The starting design is a nanobody, a small single-domain antibody fragment that usually grips its target with three variable loops, CDR1 to CDR3. Its target is a thioredoxin family protein from Acidobacteriaceae. How does the starting design sit on that target? The modelling gives no placement that can be trusted, so its contacts can't yet be described. Nobody has made or tested any binder described here: the structures are models, and every effect on binding is a prediction. Residue numbers run straight along each chain as shown, not by an antibody numbering scheme.

Target: MKSISTLLLLGLLAGPGISQTTDRGTPSADKILKDAEASARDQNKNVLLTISASWCGPCHLLQNFLADPAIRPIFDRYFVKVTMIHGEHPDDSRHQDTPGAGDLLDSLHDTGTSLPLMIMLNSSGKVIADSIHPVYGRRDVRANIGYPSSPVGMAWFMVMLSRAAPSLTSNEEATIQKWLHQHSGNEQLESSSTQ

Starting nanobody, the first template: QVQLVESGGGLVQAGGSLRLSCTASGRTDSIVMMAWFRQAPGKEREFLATVVFLGGGIYYMDSVKGRFTISRDKGKNTVYLQMDSLKPEDTAVYYCTADGLYPEEGPYWGQGTQVTVSS

In silico complex, binder last:
Amino acid sequence: MKSISTLLLLGLLAGPGISQTTDRGTPSADKILKDAEASARDQNKNVLLTISASWCGPCHLLQNFLADPAIRPIFDRYFVKVTMIHGEHPDDSRHQDTPGAGDLLDSLHDTGTSLPLMIMLNSSGKVIADSIHPVYGRRDVRANIGYPSSPVGMAWFMVMLSRAAPSLTSNEEATIQKWLHQHSGNEQLESSSTQ
Amino acid sequence: QVQLVESGGGLVQAGGSLRLSCTASGRTDSIVMMAWFRQAPGKEREFLATVVFLGGGIYYMDSVKGRFTISRDKGKNTVYLQMDSLKPEDTAVYYCTADGLYPEEGPYWGQGTQVTVSS
Repeated sequence: MKSISTLLLLGLLAGPGISQTTDRGTPSADKILKDAEASARDQNKNVLLTISASWCGPCHLLQNFLADPAIRPIFDRYFVKVTMIHGEHPDDSRHQDTPGAGDLLDSLHDTGTSLPLMIMLNSSGKVIADSIHPVYGRRDVRANIGYPSSPVGMAWFMVMLSRAAPSLTSNEEATIQKWLHQHSGNEQLESSSTQ
Repeated sequence: QVQLVESGGGLVQAGGSLRLSCTASGRTDSIVMMAWFRQAPGKEREFLATVVFLGGGIYYMDSVKGRFTISRDKGKNTVYLQMDSLKPEDTAVYYCTADGLYPEEGPYWGQGTQVTVSS
């Protein structure tokens, strides 16, 4: 305890510390998204939601892209970023889905897609872009661009940004395009990572 | 709505060139991307090239990079596909597509134009 809250330790049960610490052990998809939307509203940003799983190699590539020091500041300027886990193997006790992630994806009409899945929402929770390229049928394996490494995938990702980050500058766009181009060669070594 | 009209297809000998055009008409002010696809008989439709209007980004499928060039005439709502060094395997119906700023808008497709490359 600390600091502020020593005296709150025991008495203030409606206080934020006691119940909320216990209740926040495993936040649900709805809670995660509502908190992200509130934060996005406060910062005048949109939400970038990624759906991932521990076994997903291309999900790791996407995380590396978004975390790269040249890229992260650009995305932080326009998005509140959150990740949800969906599709973990039922027998893997060490890795569990985000509670309610499947129901959330049903409500957004994004079930049955491969990983990673990117969904861009405004601060009111409306989907304004996702990584599903509409020129393919939904059962086409090419429909979800996933980690944007192919030419069509990189092009669709930039369309997603046109919708969800319209203030992206030409320099920022060029930085993103250059990074993705330089890292597209890893796709040959990662071809068997989708499940 | 938006209508897309392709033109410029035809018969050409291997090694030759063609220039395809695609003109958008109607409510075009919300278009953010135009692209070329093709479909050969018995094959899946494949992406070729695109121009993304935000920042002017241009992307090519590797198999046509260096041989095909996409360009845009902003004043005429038209994109072009210059196809050089054509090969018999380039024989297909070529389609123009467009995507809009809003998720419920598009994708729009043209009717297609036939390109036949003879040996």

What happens if a proline late in CDR3 gives way to a longer, polar side chain, P107Q? With no reliable pose for the template, there is no telling what P107 touches.

The variant ranks worse, and the template stays as it is. Q107 has no dependable placement either, so the contacts can't explain the result. All that can be said is that glutamine swaps a rigid, greasy residue for a flexible, polar one.

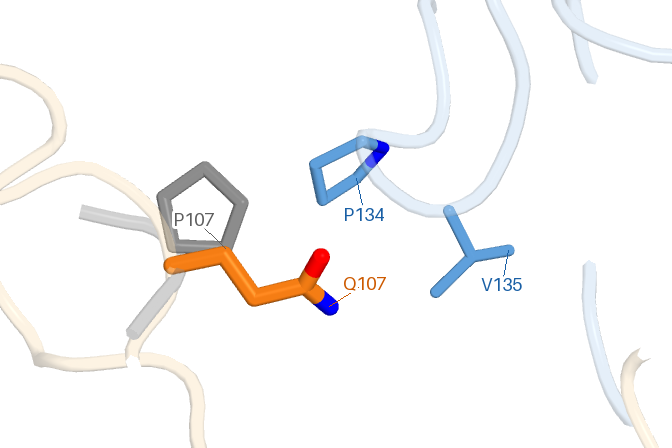
P107Q in CDR3, with the old side chain in gray, the new one in orange and target residues P134 and V135 in blue. Each close-up shows one of several predicted models, with close polar atoms joined by dashes; the text counts only contacts that most of the models share.

Could a large aromatic residue serve better at another CDR3 proline, P103Y? Here too, the old residue has no contacts that can be relied on.

This substitution ranks far better, and Y103 becomes part of the template. A confident pose now appears, in which Y103 lies against target residues V127, I128 and A129 and hydrogen-bonds to D130. Tyrosine probably suits the spot because it pairs a broad ring with a polar hydroxyl, and this stretch of the target offers both greasy and polar partners.

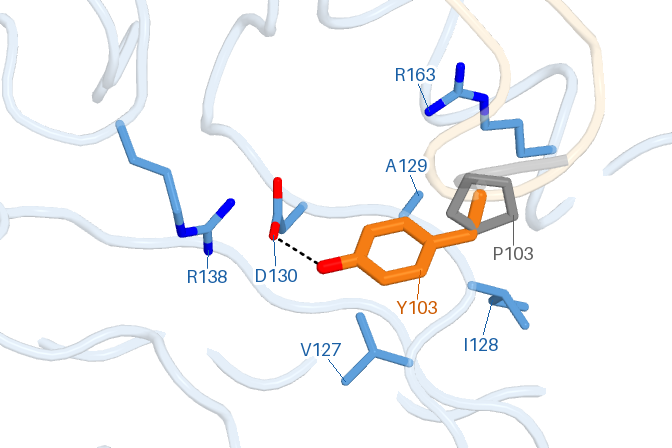
P103Y in CDR3, beside target residues V127, I128, A129 and D130.

Does CDR2 need its own tyrosine, or will a smaller greasy residue do, as in Y59I? In the template, Y59 rests against P151, M154, A155 and H181 of the target and hydrogen-bonds to Q177.

The answer is a large loss: I59 ranks far worse, and the template keeps Y59. The trustworthy pose disappears, so no new contacts can be read. Isoleucine is still hydrophobic, but it has neither the ring nor the hydroxyl, which is the likely reason for the drop.

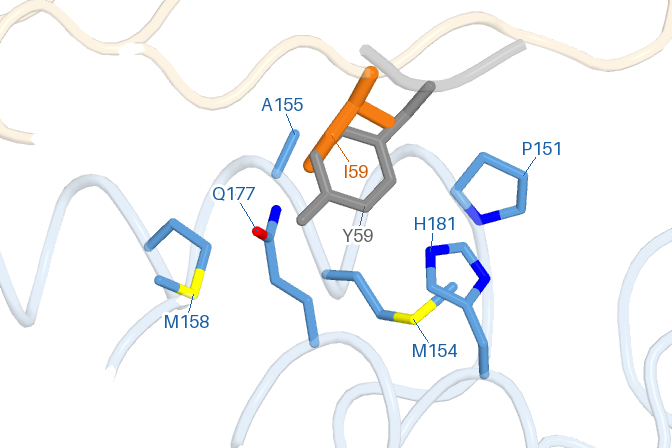
Y59I in CDR2, near target residues P151, M154, A155 and Q177.

What does a tyrosine do in CDR1, with M33Y? The methionine it replaces makes contact with V159 on the target.

The round ranks better, and Y33 is carried forward. The new side chain keeps the contact with V159 and adds a hydrogen bond to H133. Elsewhere, the binder's D99 now forms a salt bridge with the target's R163. The added polar contact is a plausible source of the gain, though the new salt bridge may contribute as well.

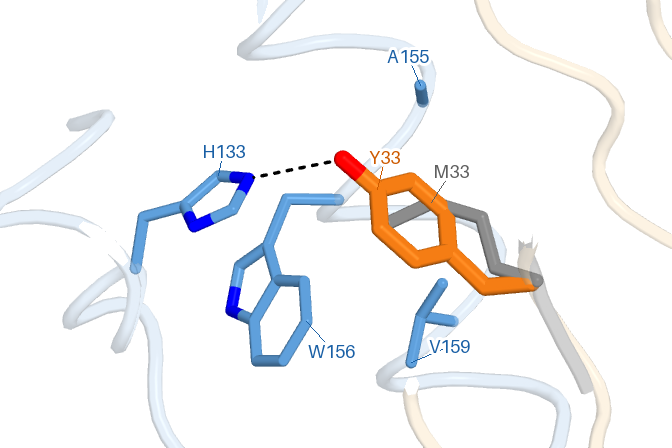
M33Y in CDR1, near target residues H133, W156 and V159.

Can the glycine at position 100 in CDR3 carry a side chain, as in G100T? G100 hydrogen-bonds to the target's R163 through its backbone.

T100 ranks far worse, so the glycine stays. Yet the backbone hydrogen bond to R163 is still there, and the listed contacts don't account for the fall. One possibility is that the loop has little room for anything bulkier than glycine.

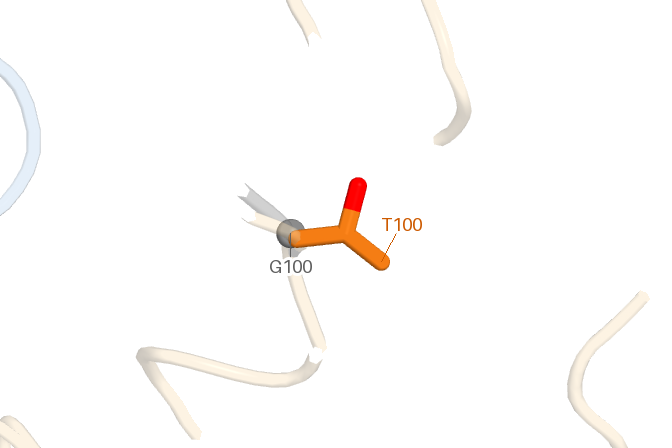
G100T in CDR3, where no target residue lies close enough to be drawn.

How does CDR2 take two substitutions at once, L54M + G57E? L54 sits against the target's S162 and E173, while G57 only grazes Q177.

The pair ranks far worse, and neither change is kept. No reliable pose remains to show where M54 and E57 go. Glutamate does bring negative charge toward a patch that includes the target's own E173, which may hurt, but with both changes made together the blame can't be assigned.

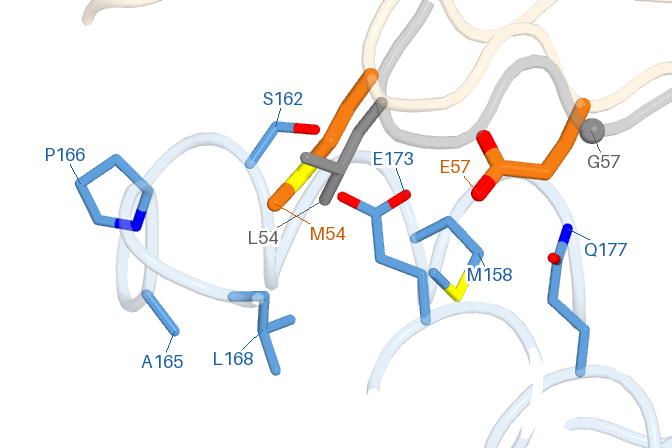
L54M + G57E in CDR2, near target residues S162, L168, E173 and Q177.

What if threonine at position 100 comes with a second threonine in CDR2, I58T + G100T? I58 has no steady contact with the target, and G100 again offers its backbone hydrogen bond to R163.

This pair also ranks far worse, leaving the template unchanged. T58 still finds no steady partner, and T100 keeps the backbone bond. Since G100T alone already ranks far worse, it could account for the whole loss, while the effect of I58T stays hidden.

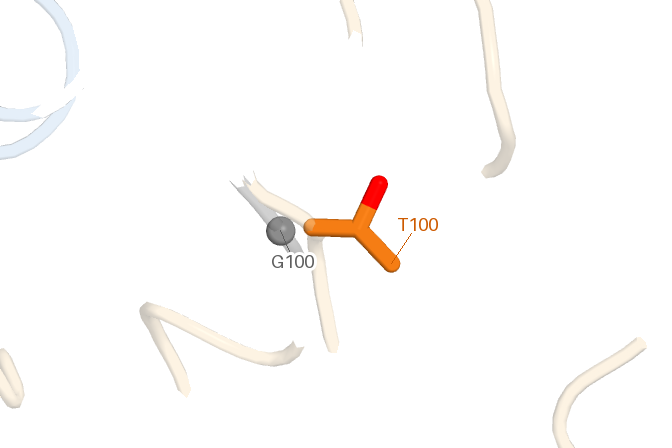
G100T from the I58T + G100T pair, with no target residue close enough to be drawn.

Does the length of an acidic side chain matter at position 99 in CDR3, as D99E asks? D99 touches the target's W156 and forms a salt bridge with R163.

Hardly at all: E99 ranks about level with the template, which keeps its aspartate. Both contacts survive the substitution. The two side chains carry the same charge and differ only in length, which probably explains why so little changes.

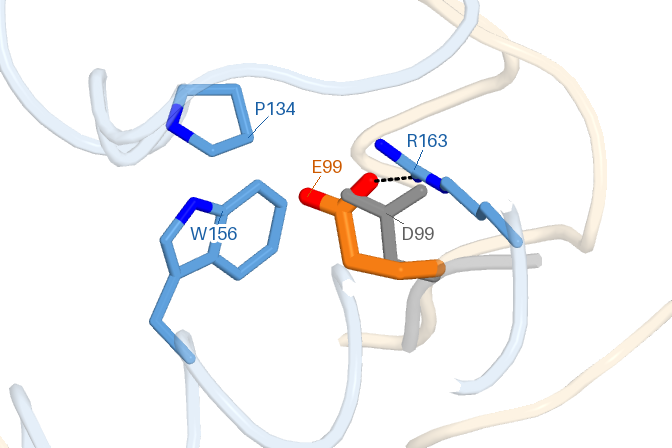
D99E in CDR3, near target residues P134, W156 and R163.

Would a small polar side chain help where G57 only brushes Q177, as in G57S?

The prediction shows no real difference, and G57 remains. S57 does gain hydrogen bonds to the target's E173 and Q177, but they bring no visible benefit. Perhaps their value is cancelled by the cost of pulling polar groups away from water.

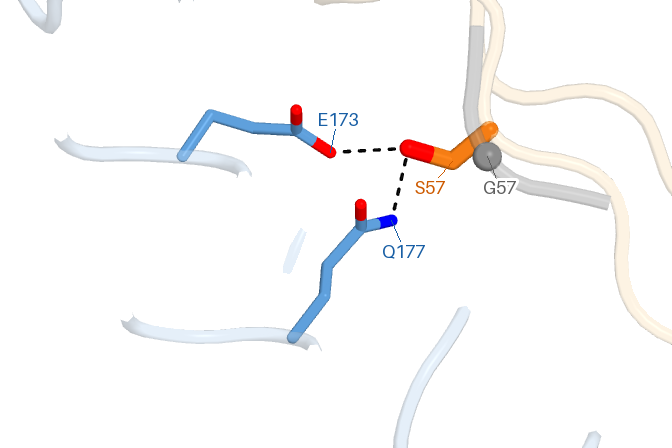
G57S in CDR2, beside target residues E173 and Q177.

How much rests on the hydroxyl of Y33, which Y33F removes while leaving the ring? Y33 hydrogen-bonds to H133 and lies against V159 on the target.

F33 ranks far worse, with no pose that can be relied on, so Y33 stays. Losing the hydroxyl, and with it the bond to H133, is the obvious suspect. It can't be the full story, however, because the earlier M33 had no hydroxyl either and still held a confident pose.

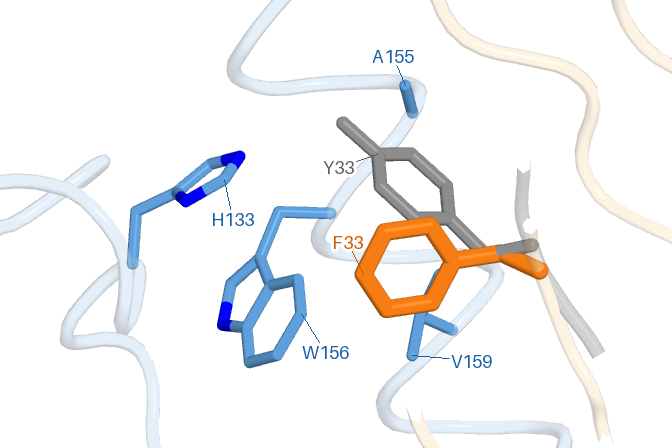
Y33F in CDR1, near target residues H133, W156 and V159.

What if D99 loses its charge while a nearby tyrosine becomes aliphatic, D99N + Y108I? D99 contacts W156 and is salt-bridged to R163, whereas Y108 has no steady contact with the target.

The double substitution ranks far worse and is dropped. N99 still meets W156 but no longer has the salt bridge, and I108 finds nothing steady. The whole pose shifts, and the binder's E104 pairs with the target's K126 instead. Losing the negative charge opposite R163 may contribute, but the two changes can't be separated.

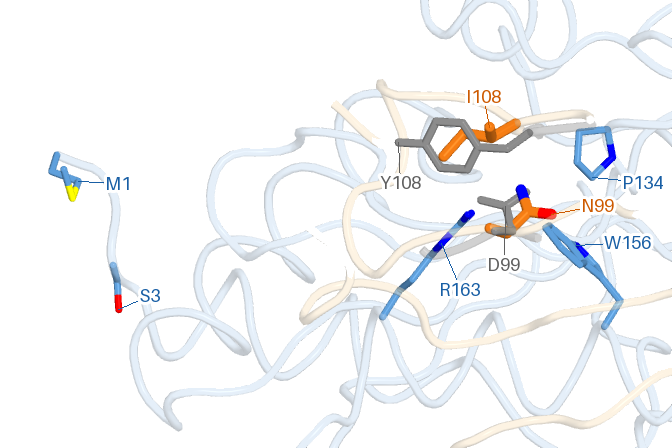
D99N + Y108I in CDR3, near target residues P134, W156 and R163.

Can position 33 shrink to alanine while CDR2 gains an acid, Y33A + G56D? Y33 has its hydrogen bond to H133 and its contact with V159, and G56 has no steady contact.

This pair ranks better, and both A33 and D56 enter the template. That is surprising from the direct contacts alone: A33 only skims V159, and D56 touches nothing steadily. The changes show up elsewhere. L54 moves from S162 to L168, Y59 trades its hydrogen bond with Q177 for packing against it, G55 loses a backbone hydrogen bond to E173, and E105 gains one to R163. A slight resettling of the binder may be behind the gain, but neither substitution can claim it.

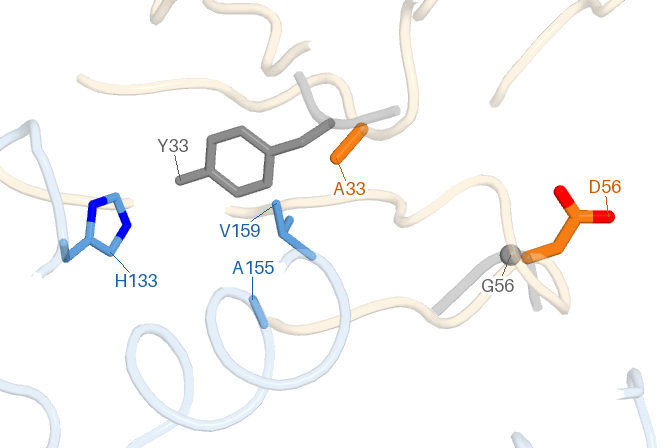
Y33A + G56D, near target residues H133, A155 and V159.

Does position 54 need a greasy side chain, or will a polar one serve, as in L54N? L54 now lies against L168 and E173 of the target.

N54 ranks far worse, and L54 stays. The confident pose is gone, so no new contacts can be described. Asparagine is polar and a poor partner for L168, which is the likeliest reason.

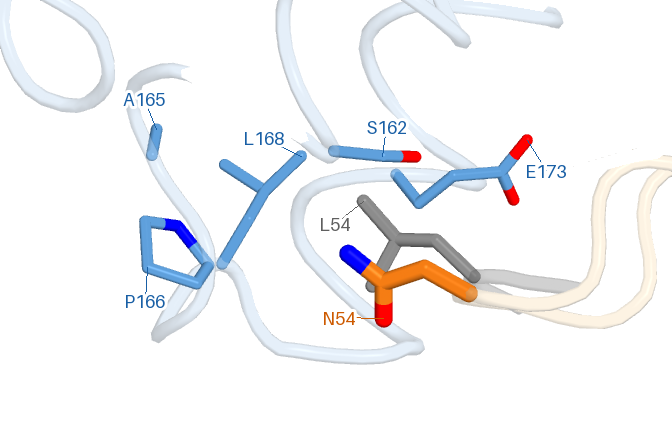
L54N in CDR2, laid onto the earlier design's pose, near target residues S162, P166, L168 and E173.

What if the tyrosine at 103 becomes a small acid, Y103D? Y103 covers V127, I128, A129 and D130 on the target, and hydrogen-bonds to D130.

The result is a large drop: D103 ranks far worse, and the template holds. The acid forms a salt bridge with R163 but gives up all of the tyrosine's contacts. Two other polar links appear, from the backbone of R45 to R142 and from E104 to K126, while E105 loses its backbone bond to R163. The new charge pairs probably can't repay the lost aromatic surface.

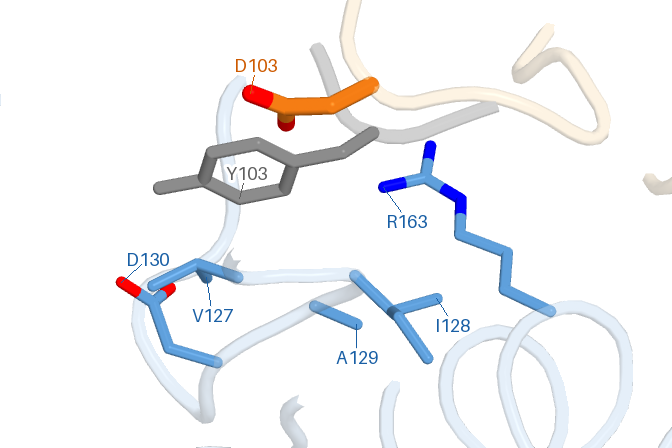
Y103D in CDR3, near target residues V127, I128, A129, D130 and R163.

Can an aromatic residue at 99 make up for a smaller one at 103, D99Y + Y103L? In the current template D99 has only light contact with W156, V159 and R163, while Y103 keeps its broad contact and its bond to D130.

The two designs rank about level, so the template is kept. Y99 reaches H133, P134, W156 and V159, but L103 retains only V127, and the backbone bond from E105 to R163 is lost. Gains at one position may offset losses at the other, though the pair can't show how much each contributes.

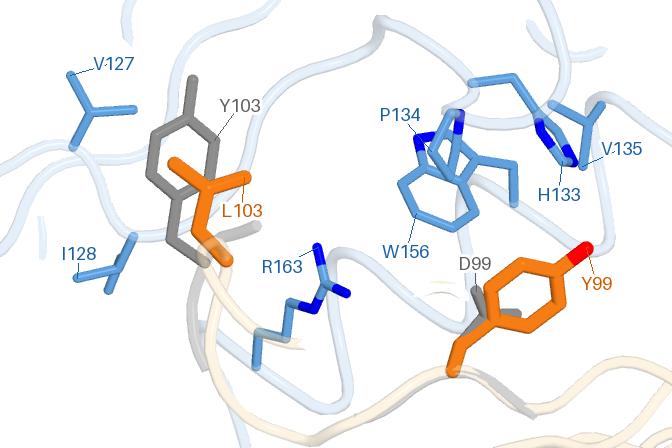
D99Y + Y103L in CDR3, near target residues V127, H133, P134 and W156.

Does more bulk in two loops bring more binding, as in G55L + Y103W? G55 just grazes S170 and E173, and Y103 has the same contacts as before.

The pair ranks worse, and neither change is kept. L55 gains contact with L168, T169, S170 and E173, and W103 still covers V127 through D130, but without the hydrogen bond to D130. L54 shifts from E173 toward S162 and P166, Y59 bonds to E173, and E105 loses its backbone bond to R163. More contact clearly doesn't guarantee a better rank; the lost polar bonds may matter, but the two substitutions remain entangled.

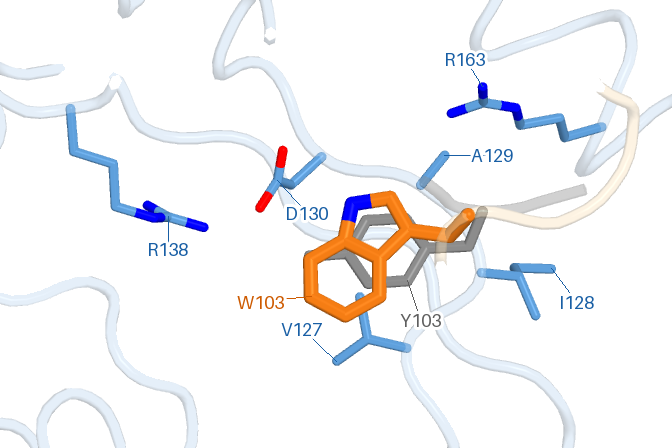
Y103W from the G55L + Y103W pair, near target residues V127, I128, A129 and D130.

The best design overall is therefore the template carrying P103Y, Y33A and G56D. It ranks far better than the starting design, and its predicted interface is a confident one.

Best design: QVQLVESGGGLVQAGGSLRLSCTASGRTDSIVAMAWFRQAPGKEREFLATVVFLGDGIYYMDSVKGRFTISRDKGKNTVYLQMDSLKPEDTAVYYCTADGLYYEEGPYWGQGTQVTVSS

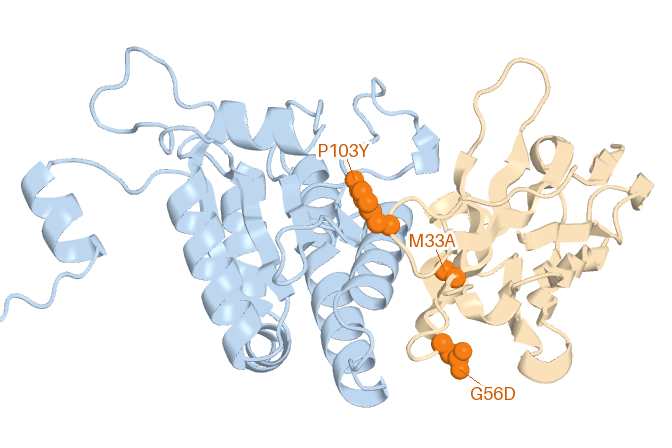
The whole complex, with the target in pale blue, the binder in pale orange and the side chains that differ from the start as orange spheres.

What does this target want from a binder? The predictions favor a mostly greasy surface with a few well-placed polar bonds. Y103 is central: it needs a broad ring and seems helped by its hydroxyl, and a small acid there is strongly disfavored. Tryptophan and leucine were tried only alongside other changes, so their verdicts are less certain. Y59 should stay aromatic, since isoleucine fails badly in the predictions. L54 should stay greasy, as asparagine costs a great deal.

Around these, V32, T50 and V52 line the target's helices, F47 meets P151 and V152, F37 and W109 meet V135, and P107 meets P134. E44 pairs with R142, although it also sits near the like-charged D140. The backbones of G100 and E105 both bond to R163, and position 100 is best left as glycine.

Other positions call for more caution. At 99, aspartate and glutamate are interchangeable in the one direct comparison, and the poor result for asparagine came with a second change. At 33, tyrosine beats methionine and phenylalanine does badly, yet alanine does well together with G56D, so no simple rule holds. G57 gains nothing from serine. Above all, the predictions advise against trading greasy contacts for charge, and against assuming that extra bulk or extra hydrogen bonds will improve binding.